The starting design was a helical minibinder of 63 residues, set against an ASCH domain-containing protein from Mucilaginibacter. It lay across a short target helix and a neighbouring strand. All structures here were computed, and every gain or loss in binding is a prediction rather than a measurement.

Target sequence: MVISFNKKFVEPILTGSKIHTIREDAKGRWRPGITMHMYTGGRFSKEYRQFIEMDCRSVQDVYMTYYNGKLEVSVDDTLIYGYPERNEFAISDGFADWEDFEKWWIPILMNDPELKYKGRVIHWTNIKY

Starting binder sequence: MLSREEKRRIGREEFLELYRPVRAGRSREGNYSERLLEAAAVIKEILGPEVLKEIVREVLREV

Co-folded model of the target and the binder:
Amino acid sequence: MVISFNKKFVEPILTGSKIHTIREDAKGRWRPGITMHMYTGGRFSKEYRQFIEMDCRSVQDVYMTYYNGKLEVSVDDTLIYGYPERNEFAISDGFADWEDFEKWWIPILMNDPELKYKGRVIHWTNIKY
Amino acid sequence: MLSREEKRRIGREEFLELYRPVRAGRSREGNYSERLLEAAAVIKEILGPEVLKEIVREVLREV
């Protein structure tokens, strides 16, 4: 199954620092054993290409809110509490730190009328939350 | 005993040779994606994360 990444995530995936991705998956298309064909570049450009293949190993539900200027993240109904844990989660998702994760996600949450995001953490390593 | 420069050269060559089949869409034939990330982990352990980043960037430009 094809999954596209912003160009900034190619290097973190290939170094092994990015070990999962967050996507909407209301229909549950991602499951253990599904091959992840990882693409980058614009879908309609000559640069659209696969850069690696990985197997999905697990999937966890993720929920985010941006209430009172605070970005909160829960995985399988467990809040990722404390800065060290949030920072490690952000790095594992391919960001430099928690603040870099916030810069990416806060605008997405602010575009939602309820300041919410519901999706899944799609893992290609054995690490789970 | 290999110098740091020799270790870098060997690590880069191993990473590149594992990446060629991955880039060509033949990753599953020899578990090349998994082997590639294992090679990256070894480079990171021996030479550090900054050298690994340099190697990955070099290989991506070459291929």

The binder's fourth helix ran along the target helix, with L52, V56, R57 and L60 covering target V10, E11, L14 and T15. Binder Y19 and L37, from the first and third helices, also met target L14. Along the strand, binder V22 and S33 touched target I52, binder R23 sat near the like-charged target R49, and binder R28 reached target T35 and D55. Each mutant was compared with the working design, the best one up to that point.

The first swap was Y19L. The tyrosine had rested against target L14 and made a hydrogen bond to the backbone of target F51. The mutant ranked worse. It could not be placed on the target with confidence, so its contacts were unknown. Leucine is hydrophobic but lacks the ring, reach and hydroxyl of tyrosine, any of which may have helped bridge the target's helix and strand.

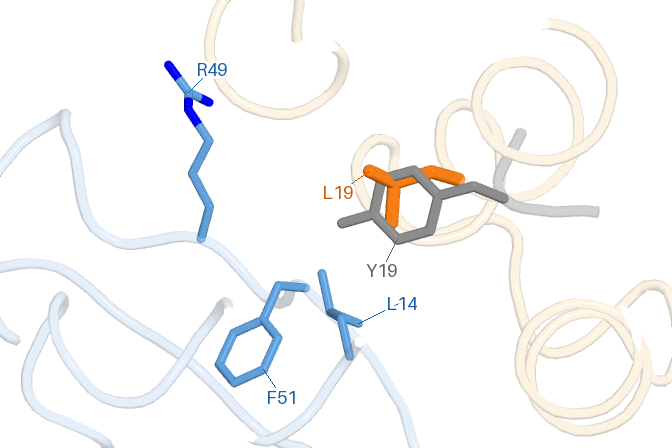
Y19L near target L14, R49 and F51, with the old side chain in gray, the new one in orange and target residues in blue. In every panel, a dashed line is a polar contact in that particular model; the text goes by what most predictions agree on, which may be fewer bonds.

L36Y changed a third-helix leucine that only grazed target L14 and I52. It was predicted to be deleterious, and no reliable bound arrangement emerged. A light contact need not mean spare room, and the larger, polar-tipped ring may have crowded the interface or the binder's own core.

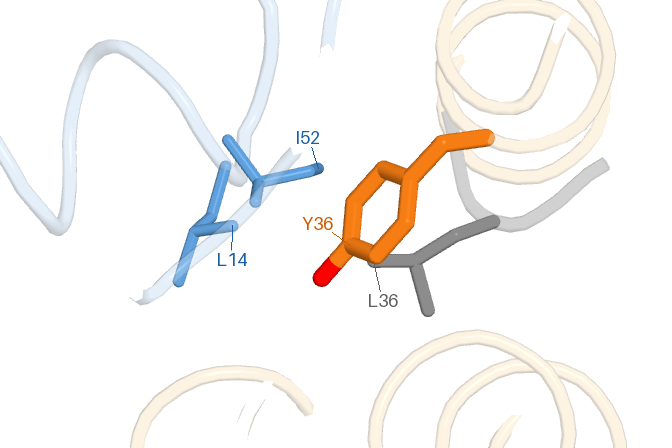
L36Y beside target L14 and I52.

R57P replaced a fourth-helix arginine that lay against target E11 and formed a salt bridge with it. This mutant ranked far worse, and its position on the target was uncertain. Proline removes the charge and cannot donate a helical backbone hydrogen bond, so it probably both broke the ion pair and distorted the helix.

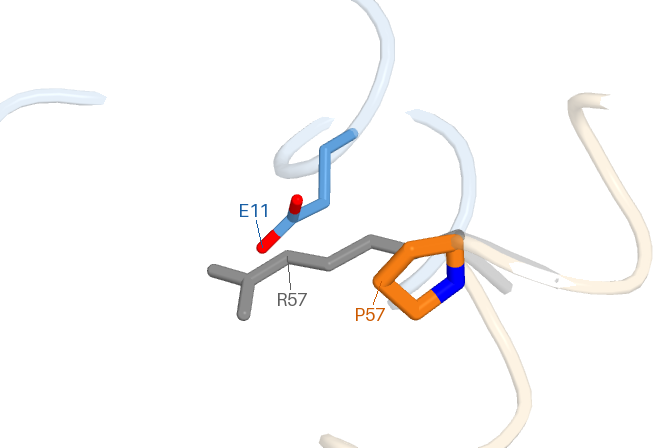
R57P near target E11, with the mutant laid onto the earlier design's pose.

Y19K returned to the tyrosine that touched target L14 and the F51 backbone. The swap was expected to reduce affinity. As with leucine, no dependable docking was found. Lysine has length but would bring a charge to a largely nonpolar patch. Together the two mutants suggested that neither a flexible chain nor a smaller hydrophobe could stand in for the aromatic side chain.

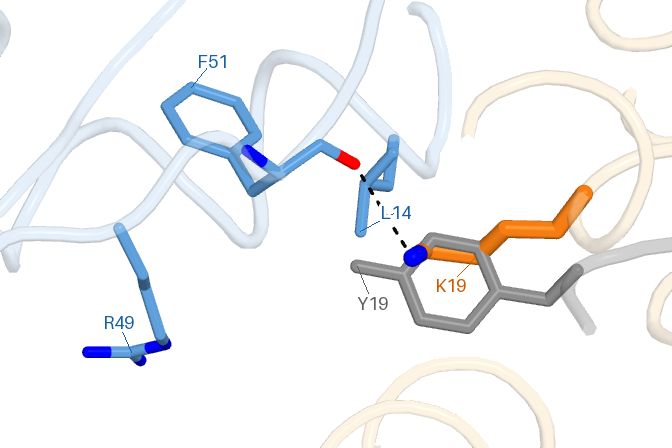
Y19K with target L14, R49 and F51.

In L37S, the residue exchanged was a third-helix leucine nestled against target L14 and M54. The mutant was predicted to bind far worse and had no well-defined placement. A small polar serine would likely leave these two hydrophobic target side chains poorly covered.

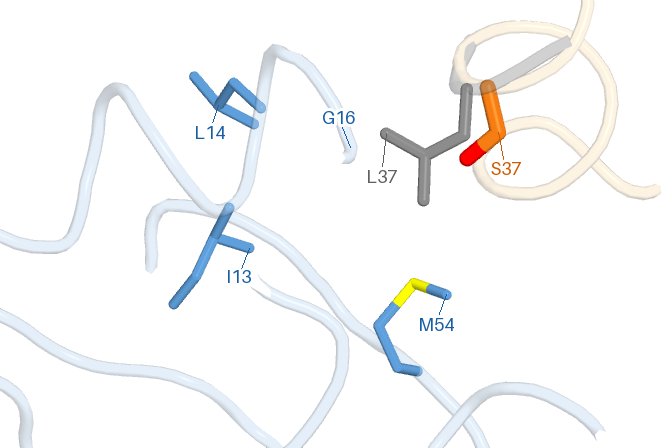
L37S near target I13, L14, G16 and M54, with the mutant superposed on the earlier design's pose.

S33M altered a serine in the same helix that contacted target I52 and hydrogen-bonded to the backbone of target E53. It ranked worse, again without a trustworthy model of the complex. Methionine cannot replace a hydroxyl's hydrogen bond, and it may have been too long for a site so close to the strand.

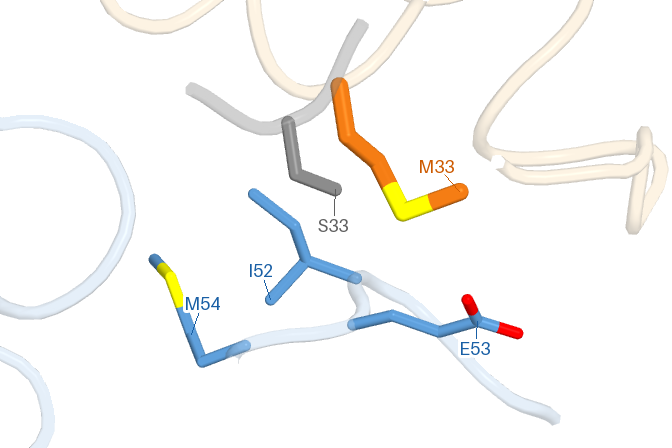
S33M alongside target I52, E53 and M54.

L37M revisited the leucine that met target L14 and M54. The prediction was beneficial, and this mutant became the working design. Methionine kept both contacts and added target I52. Its longer, unbranched chain probably fitted the hollow between helix and strand more fully. Read with L37S, this pointed to a site that favored nonpolar bulk with some reach.

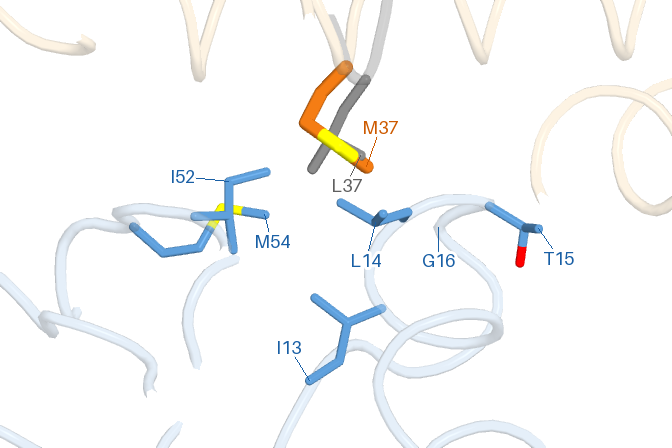
L37M among target I13, L14, T15, G16, I52 and M54.

On that background, R57H exchanged the arginine paired with target E11. The mutant was predicted to bind worse. Histidine only brushed the glutamate, and the salt bridge from binder R28 to target D55 also disappeared. Histidine is shorter and mostly uncharged at neutral pH, so, like proline, it seemed unable to supply the long positive side chain that suited target E11.

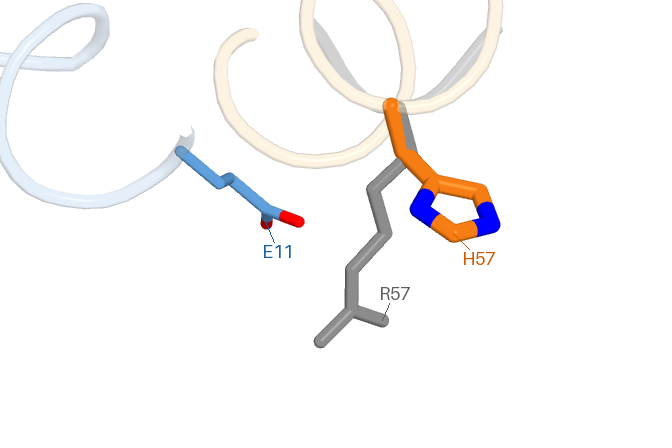
R57H next to target E11.

K53N changed a binder lysine one helical turn away, which also leaned on target E11. It ranked worse. Asparagine made only faint contact with target E11 and T15, and the bridge between binder R28 and target D55 was lost here too. Shortening and neutralizing a side chain beside the glutamate was a plausible cause.

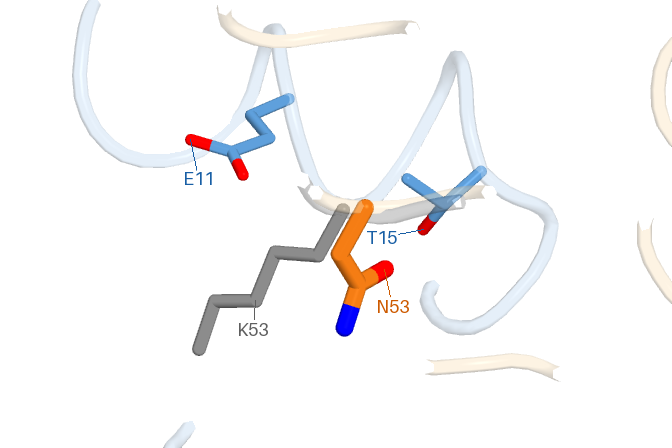
K53N with target E11 and T15.

R28Q swapped a second-helix arginine that, in the working design, touched and hydrogen-bonded to target T35 and formed salt bridges with target E53 and D55. This was predicted to be deleterious. Glutamine just reached target H37 and E53 and kept none of those bonds. A neutral amide was probably a poor partner for the acidic pair.

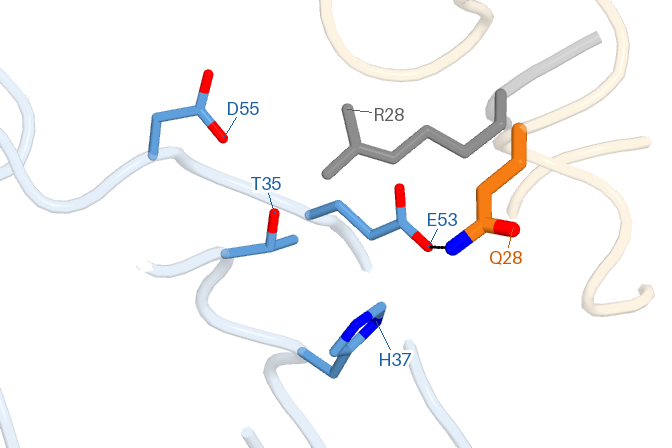
R28Q near target T35, H37, E53 and D55.

R28M put methionine in place of the same arginine, the partner of target T35, E53 and D55. It was expected to reduce affinity. The methionine held no lasting contact with the target. Since a polar and a nonpolar replacement both lost ground, the arginine's charge and hydrogen bonding appeared useful in this background.

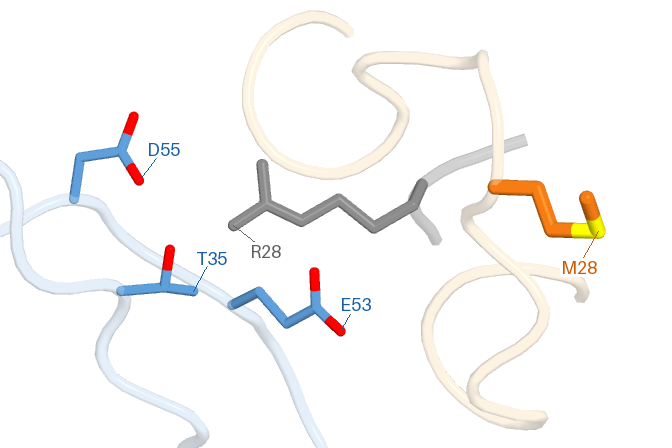
R28M near target T35, E53 and D55.

P21Q replaced a first-helix proline that had no persistent contact with the target. The mutant ranked better and was carried forward with L37M. Glutamine did not engage the target either, but other contacts changed. Binder Y19 now lay against target F51, while binder V22 loosened from target I52 and binder R28 lost its bridge to target D55. Removing proline may have let the helix settle more regularly. The result also showed that the R28 bridge was not indispensable.

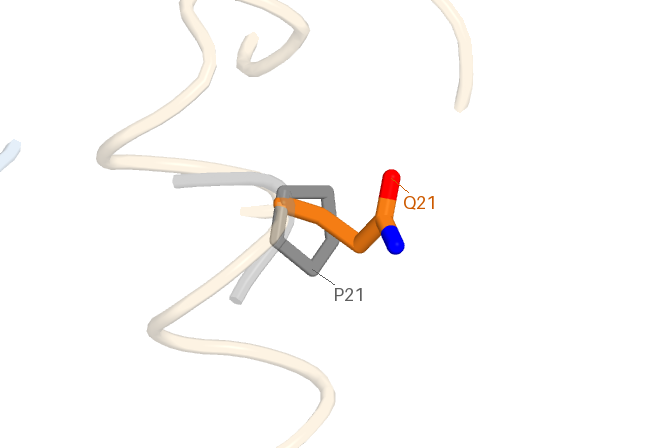
P21Q, with no target residue close enough to be drawn.

K53R exchanged the binder lysine resting on target E11 for the other strongly basic residue. It was expected to enhance affinity and joined the working design. Arginine touched the same glutamate without a new salt bridge, so the contacts alone did not explain the gain. Alongside K53N, it suggested a preference for a long cationic side chain, perhaps helped by arginine's broader charged group.

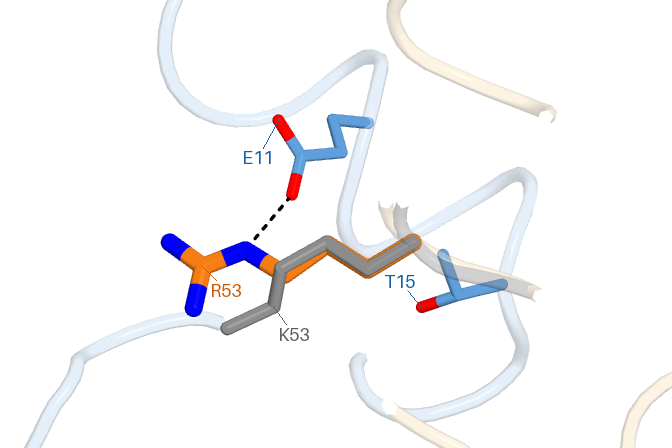
K53R beside target E11 and T15.

V56I added a methylene to the fourth-helix valine seated on target E11, L14 and T15. The predicted effect was strongly deleterious. Isoleucine retained all three partners, but binder S33 came away from target I52 and binder L60 from target L14. The valine probably filled a tight space, where even a little extra bulk could prop the surfaces apart.

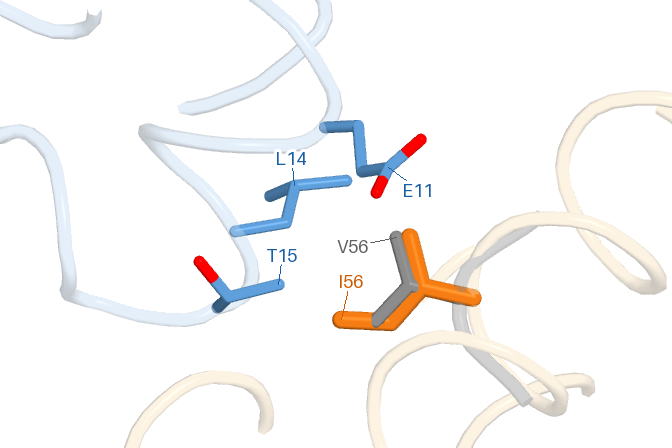
V56I against target E11, L14 and T15.

E14I changed a glutamate in the binder's first helix that made no regular contact with the target. This mutant was predicted to bind better and became the working design, keeping the earlier accepted swaps. Isoleucine also stayed clear of the target, and the contacts offered no explanation. An indirect effect on the binder's own packing or net charge was possible.

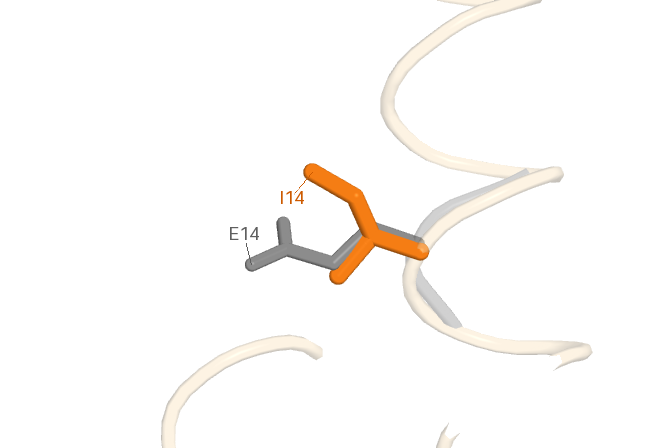
E14I, with no target residue near enough to show.

V22Y replaced a first-helix valine that by then only skimmed target F51 and I52. It ranked far worse. Yet the tyrosine lay against target F51, I52 and E53, and hydrogen-bonded to target Q50 and the backbone of I52 and E53. Elsewhere, binder Y19 traded its packing against target F51 for a backbone hydrogen bond, and binder S27 lost touch with target E53. The large ring may have made its contacts at the expense of its neighbours' fit.

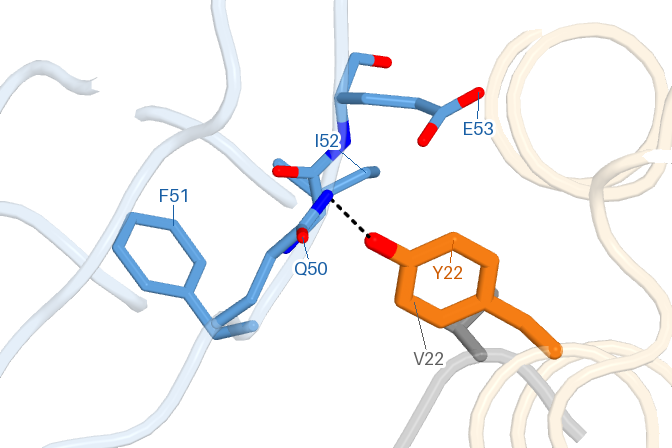
V22Y along target Q50, F51, I52 and E53.

F15W enlarged a first-helix phenylalanine that lightly touched target L14. The mutant was predicted to bind much worse. Tryptophan made firmer contact with that leucine, but the binder shifted on the target. Binder Y19 lost its packing against target F51, binder S33 against target E53, and binder R53 against target E11. The bigger ring likely acted as a wedge, improving one contact while disturbing several.

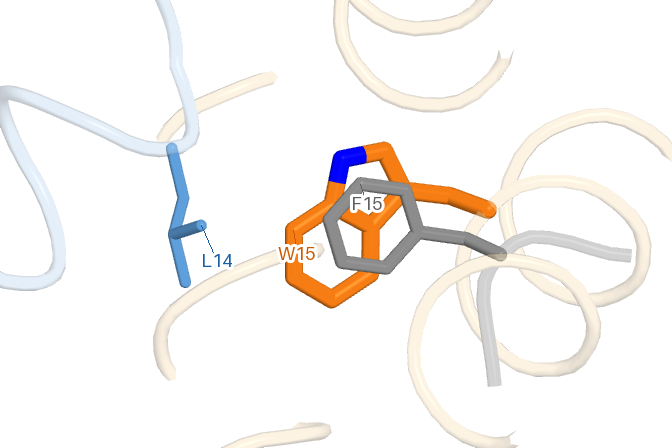
F15W next to target L14.

The best design overall was E14I+P21Q+L37M+K53R. It ranked far better than the start, and its interface was modelled with confidence.

Final binder sequence: MLSREEKRRIGREIFLELYRQVRAGRSREGNYSERLMEAAAVIKEILGPEVLREIVREVLREV

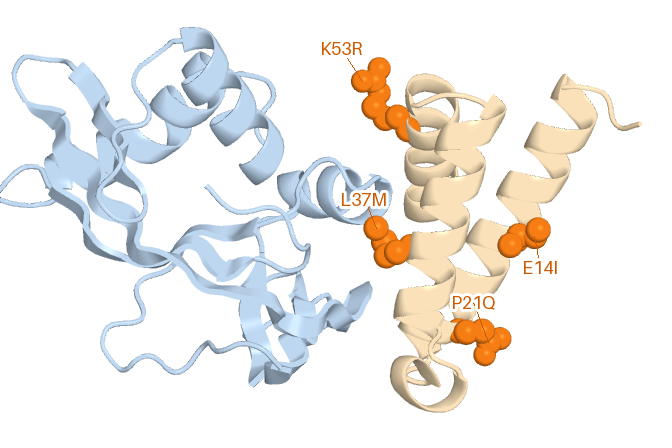
The whole final complex, with the target in pale blue, the binder in pale orange and the side chains that differ from the start as orange spheres.

For this target, the predictions favored a close nonpolar fit around target L14 and the adjoining F51, I52 and M54. On the binder, that meant tyrosine at 19, a flexible methionine at 37 and a compact valine at 56, with L52 and L60 covering the rest of the target helix. They favored a small hydrogen-bonding serine at binder position 33 against the target E53 backbone, and long positive side chains, best of all arginine, at binder positions 53 and 57 beside target E11. Arginine was also preferred at binder position 28 when tested, although it was not among the final design's main contacts. Away from the interface, glutamine at binder position 21 and isoleucine at 14 were favored for less certain reasons.

The predictions disfavored proline in the contacting helices, a small polar residue at binder position 37, loss of the ring at 19, and loss of positive charge near target E11. They also disfavored the bulkier residues tried at binder positions 15, 22, 33, 36 and 56, even where these made more contacts, so preserving the fit of the whole interface appeared to matter more than enriching any one site.